# Side-chain preferences of a minibinder against ferrous iron transport protein A

An arginine projects from a loop at the end of an exposed strand, offering a partner both a positive charge and a long aliphatic stem. It belongs to the target, ferrous iron transport protein A from *Psychromonas*, paired here with a 74-residue minibinder. All structures are computed, and every effect comes from comparing how predicted interfaces score, with nothing measured.

Target sequence: MFLSDLKVGDSAYIINMSNMDVAIRKKLLNLGFLPNAKVDLLCVAPLGDPLAVVCANNRIALRKSLAQFILVKAEK

Starting binder: SVNVFEVHKSEARRLARRLRRLFRKHDRKFRRAEREGDKREAKRNERILAFIGAQLIAAKFALEFGFARALYAS

Folding the sequences together gives this model.
């Protein structure tokens, strides 16, 4: 599944971002979006985009246009 | 491209007030465009609202935790 499919309040572990643009992927990697890193979806903006996530102790707003390229395995 | 916008607690409250005003402005434009069937203008304002939303989330986190980032792809 992709991070964009995760429900508010749930967590997932990053598998890869291999289909993401290289420059954008490097920025996310530097923010701790690494293979097997845990991502928590805290809430979403009023229109459903962007997503408010926590990864590697970073609290960031992530557009669905990026989240749809982040392959994850849901916790449980 | 990806823009990274960083928000510190000292500026977050003021920023959030401005962003809420801008959100209301563009939300009205978005709703009008949808009523009139103006797909280009609706899409333009939806993108602006998403950008404002990213910054509002970052401001909320900065107030709560002292610092936050927003990532915006365009």
């Amino acid at each position: 599944m992709f991070l964009s499919d995760l429900k508010v309040g749930d967590s997932a572990y990053i598998i890869n971002m291999s289909n993401m643009d290289v420059a954008i992927r490097k920025k996310l990697l530097n923010l701790g979006f690494l293979p097997n890193a845990k991502v928590d979806l805290l809430c979403v903006a009023p229109l459903g985009d962007p997503l408010a996530v926590v990864c590697a102790n970073n609290r960031i707003a992530l557009r669905k246009s990026l989240a749809q390229f982040i392959l994850v395995k849901a916790e449980k | 491209s990806v823009n990274v916008f960083e928000v510190h607690k000292s500026e977050a409250r003021r920023l959030a007030r401005r962003l809420r005003r801008l959100f209301r402005k563009h939300d009205r434009k978005f709703r009008r465009a949808e009523r009139e069937g103006d797909k280009r203008e609706a899409k333009r304002n939806e993108r602006i609202l998403a950008f404002i939303g990213a910054q509002l989330i970052a401001a909320k986190f900065a107030l709560e935790f002292g610092f936050a980032r927003a990532l915006y792809a365009s």

The binder's second strand pairs with target Arg59 and Ala61, next to the loop arginine, Arg63. Its second helix covers target Leu42, Ala52 and the loop carrying Ala45 and Leu47. Each mutant is made from, and compared with, the parent sequence, meaning the best design so far.

## The paired strand and the surroundings of Arg63

The first mutant combines p.Arg69Trp and p.Ala73Asn in the second strand. Binder Arg69 lies against target Leu31 and Ile60, hydrogen-bonds to Asn58 and pairs its backbone with Arg59 and Ala61, while Ala73 touches target Leu66. Predicted binding is far weaker. No reliable pose emerges, so disturbed strand pairing is only a conjecture, and neither edit can be singled out.

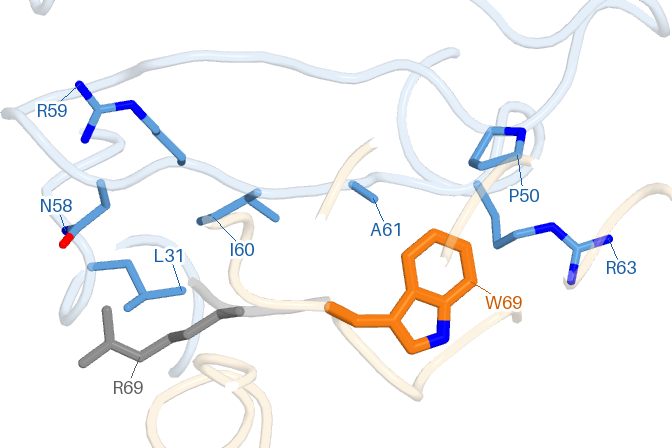
The p.Arg69Trp edit near target Leu31, Asn58, Arg59 and Ile60, with the old side chain gray, the new one orange and target residues blue. These views use one predicted model apiece and draw its polar contacts as dashes; the description keeps to bonds found in a majority of the models.

Next, p.Phe65Trp and p.Tyr72Leu replace binder rings that rest on target Arg59 and Arg63, respectively. The predicted effect is strongly negative, and the binder cannot be placed with confidence. Flat rings suit arginine side chains, so enlarging one or removing the other may spoil the fit.

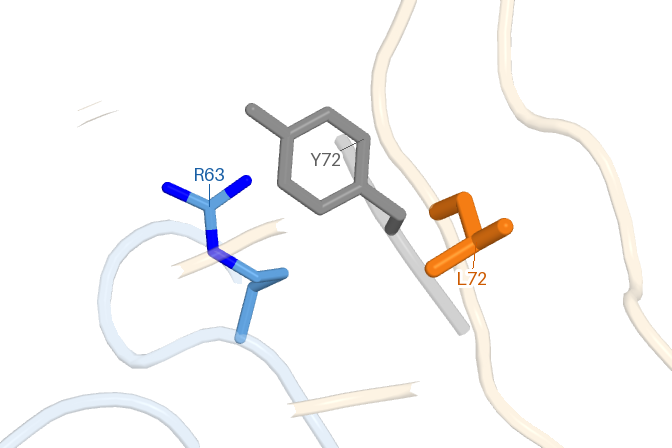
The p.Tyr72Leu edit beside target Arg63.

Binder Ala50, in the second helix, and Tyr72 both touch target Arg63. With p.Ala50Ile and p.Tyr72Phe, the mutant is inferior by the score. Both new residues still meet Arg63, and Ile50 also reaches target Asp49. The cost may come from nonpolar bulk beside a carboxylate or from the missing hydroxyl.

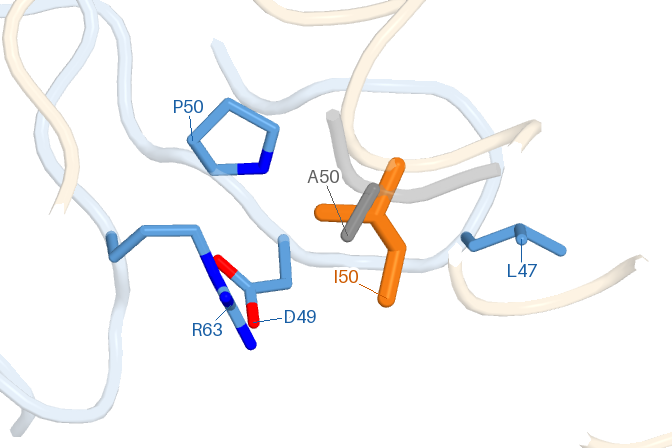
The p.Ala50Ile edit among target Leu47, Asp49, Pro50 and Arg63.

On the same helix, p.Arg47Asp reverses the charge of a residue with no stable target contact. This edit is predicted to be beneficial. Binder Asp47 forms a salt bridge with target Arg63, and binder Glu46 no longer sits near the like charge of target Asp49. Better charge matching probably explains the gain, and Asp47 enters the parent sequence.

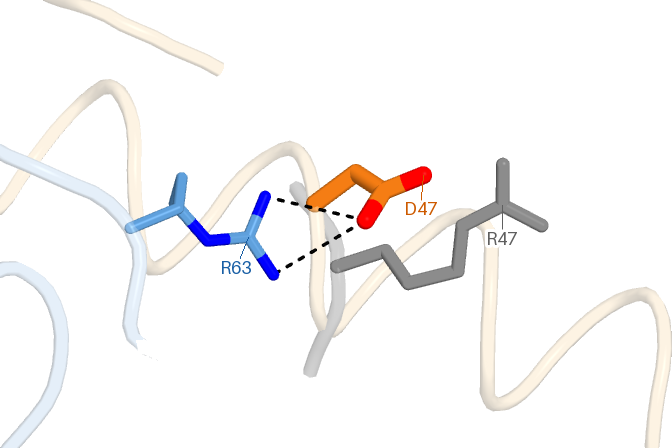
The p.Arg47Asp edit with target Arg63.

At the termini, p.Ser1Val and p.Ser74Thr alter serines that only graze the target, the former at Ile24 and Lys27, the latter at Arg63 and Leu66. The mutant is far inferior by the score and has no dependable pose. Such light contacts do not explain so large a loss.

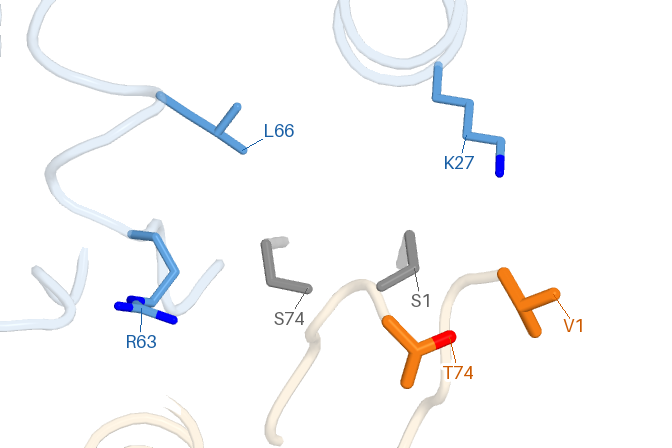
The p.Ser1Val and p.Ser74Thr edits, laid onto the earlier design's pose near target Lys27, Arg63 and Leu66.

The edit p.Tyr72Asn removes a ring that now lies against target Pro50, Ala61 and Arg63 and hydrogen-bonds to the arginine. Predicted binding becomes much weaker. Asn72 touches only Arg63, and the pose shifts: the Asp47 salt bridge breaks, binder Phe23 leaves target Pro46, and binder Val2 settles against target Ile24 and Leu66. The tyrosine appears to help position the whole binder.

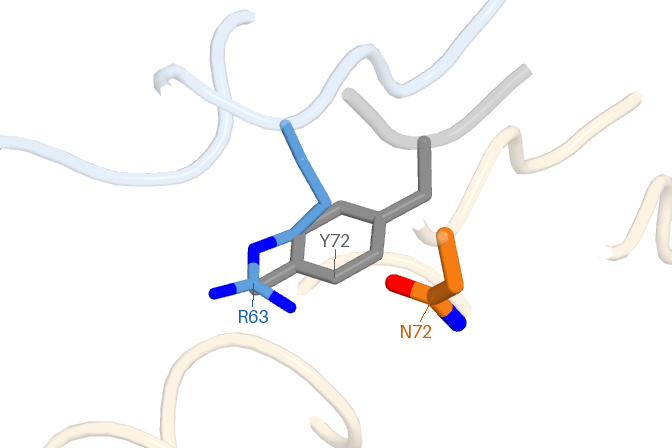
The p.Tyr72Asn edit beside target Arg63, with the old binder laid onto the new pose.

## The helices and the loop from Ala45 to Pro50

Binder Leu56, in the second helix, has no persistent target partner. Its replacement in p.Leu56Lys is predicted to be highly deleterious, leaving the pose uncertain. A charge may be poorly tolerated near the nonpolar target Pro46, or may upset the binder's own packing.

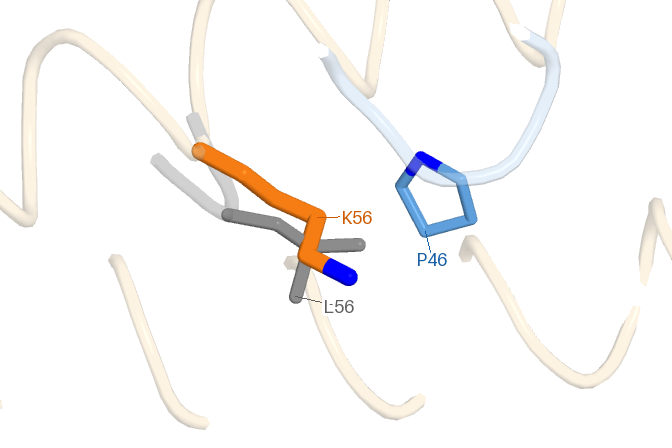
The p.Leu56Lys edit near target Pro46.

With p.Ala50Glu, an acid replaces the methyl group resting on target Arg63. The predicted effect is large and negative, and no trustworthy pose results. Despite the possible attraction to arginine, glutamate may be too long here or be repelled by target Asp49. Limited room would also fit the earlier Ile50 mutant.

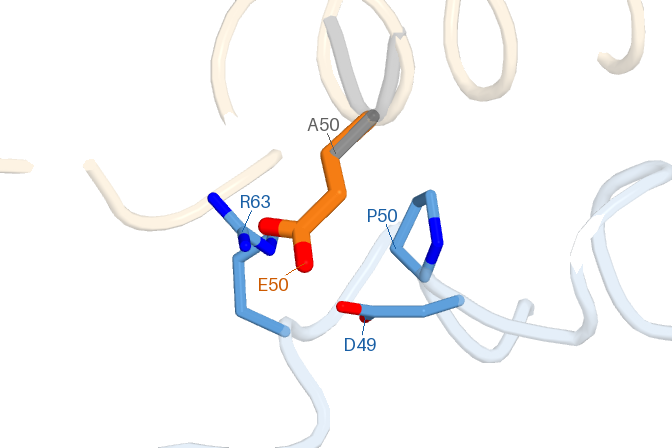
The p.Ala50Glu edit, laid onto the earlier design's pose beside target Asp49, Pro50 and Arg63.

The edit p.Glu46Gln removes the charge of a helix residue that has no steady contact in this parent sequence. It is predicted to be neutral and is not kept. Gln46 brushes target Arg63, while contacts with target Leu42 and Leu47 and the hydrogen bond from binder Tyr72 lapse. There is probably little repulsion to relieve.

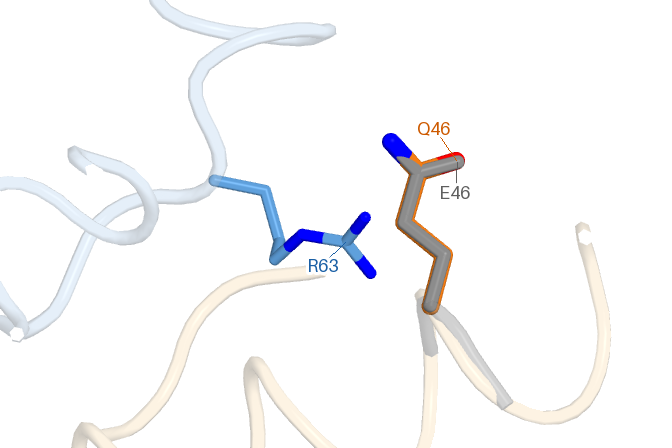
The p.Glu46Gln edit near target Arg63.

One mutant carries p.Asp27Leu in the first helix and p.Leu56Met in the second, where neither original residue consistently touches the target. Predicted binding is stronger. Leu27 meets target Leu47 and Met56 meets target Pro46, although Tyr72 loses its hydrogen bond. Wider nonpolar cover of the loop is the likely cause. The contributions cannot be separated, and both edits are carried forward.

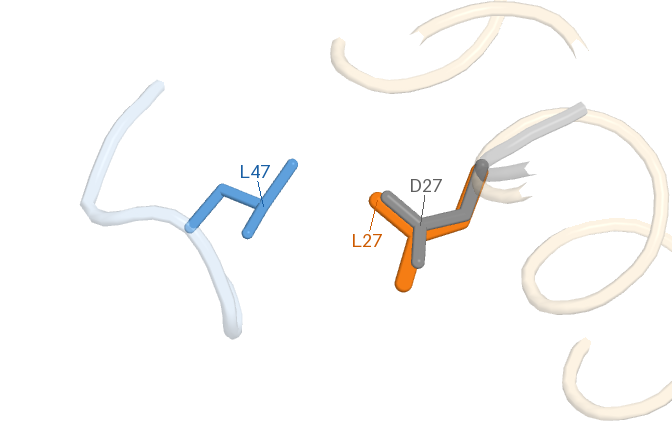
The p.Asp27Leu edit with target Leu47.

Binder Ile57 sits on target Cys43, Ala45 and Ala52. Enlarging it through p.Ile57Trp leaves predicted binding about the same. The indole additionally reaches target Val44, Pro50, Leu51 and Ala61, but binder Phe23 and Met56 lose their hold on the loop. Gains and losses seem to cancel, and isoleucine stays.

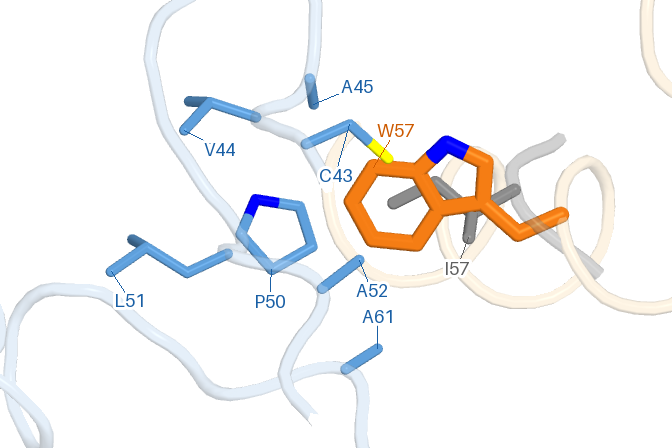
The p.Ile57Trp edit among target Cys43, Val44, Ala45, Pro50, Leu51, Ala52 and Ala61.

The same p.Ile57Trp edit is then paired with p.Tyr72Trp, which enlarges the ring lying on target Pro50, Ala61 and Arg63. By the score this mutant is greatly inferior, and its placement is unresolved. Because Trp57 alone is neutral, the fault probably lies with Trp72 or with crowding from the two indoles together.

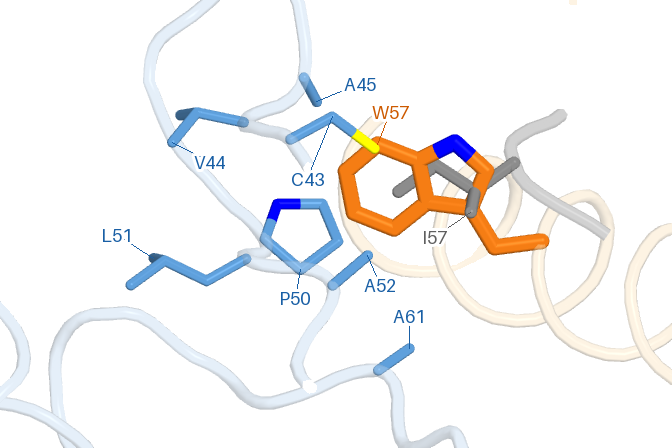
The p.Ile57Trp edit of the double mutant, near target Cys43, Ala45, Pro50, Ala52 and Ala61.

In the middle of the second helix, p.Ala54Glu changes a residue in light contact with target Pro50 and Ala61. Predicted binding is far weaker, with no well-defined complex. A carboxylate probably finds neither room nor enough water against this nonpolar surface.

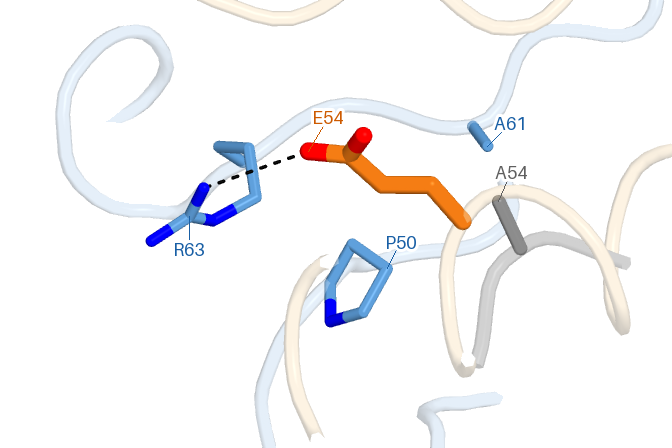
The p.Ala54Glu edit near target Pro50, Ala61 and Arg63.

## The strand surface around Ala52 and Ala61

In the binder's second strand, Ala70 only skims target Arg59. The p.Ala70Val mutant is superior by the score and becomes the parent sequence. Val70 rests on target Ala61, and binder Phe61 gains contact with target Ala52 as Ile57 releases Cys43. Valine's added surface and its preference for strands may both contribute.

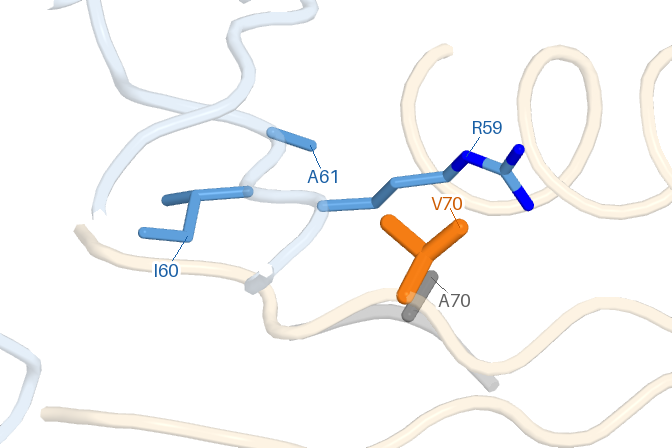
The p.Ala70Val edit beside target Arg59, Ile60 and Ala61.

The pair p.Gly53Trp and p.Tyr72Ile changes a helix glycine that grazes target Ala45 and Pro50, along with the tyrosine on Pro50, Ala61 and Arg63. The predicted effect is negative. Trp53 spreads over target Cys43 to Ala45 and Pro50 to Ala52, whereas Ile72 keeps only Ala61. Binder Phe30 gains a loop contact, but Phe23, Met56 and Ile57 give up loop contacts. The new packing apparently fails to repay these losses.

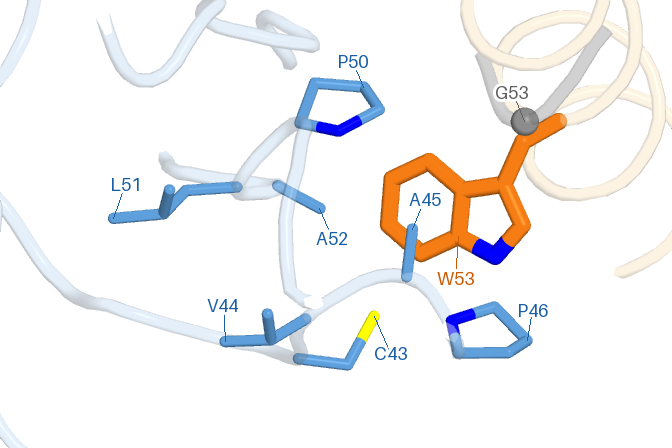
The p.Gly53Trp edit among target Cys43, Ala45, Pro46, Pro50 and Ala52.

The edit p.Arg69Lys affects a strand residue that by now barely reaches target Arg59. Predicted binding is essentially unchanged, and arginine is retained. Lys69 makes the same marginal contact, suggesting that either long, positive side chain serves here.

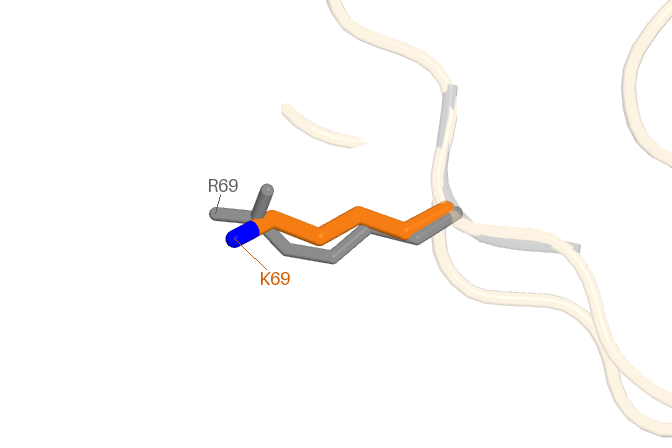
The p.Arg69Lys edit, with no target residue close enough to be drawn.

## The interface as a whole

The best design carries p.Asp27Leu, p.Arg47Asp, p.Leu56Met and p.Ala70Val. Its interface is confidently modelled, and its predicted binding is far stronger than that of the starting binder.

Final binder: SVNVFEVHKSEARRLARRLRRLFRKHLRKFRRAEREGDKREAKRNEDILAFIGAQMIAAKFALEFGFARVLYAS

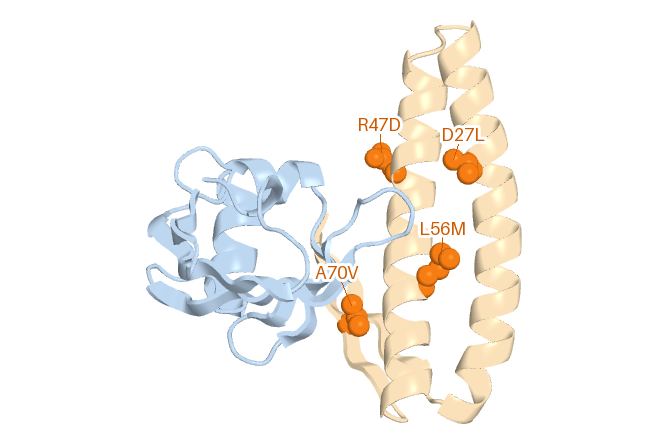
The final complex, with the target pale blue, the binder pale orange and side chains that differ from the start as orange spheres.

The predictions favor a binder strand that pairs with target Arg59, Ala61 and Arg63 through the backbones of Leu71 and Ala73, with nonpolar side chains at 70 and 71 covering target Ala61, Ile60 and Leu31. Around target Arg63, they favor aspartate at binder position 47, alanine at 50 and tyrosine at 72. Target Pro46 and Leu47 are best covered by nonpolar residues at binder positions 23, 27 and 56, with Ile57 and Phe61 on the adjoining surface around target Ala52.

The predictions disfavor glutamate at binder positions 50 and 54, lysine at 56, and every tested mutant lacking Tyr72, although only asparagine is tried there alone. The paired edits at the termini and at 69 and 73 also fare poorly. Tryptophan at 53 or 57 widens contact, but these mutants surrender existing loop packing and show no predicted gain.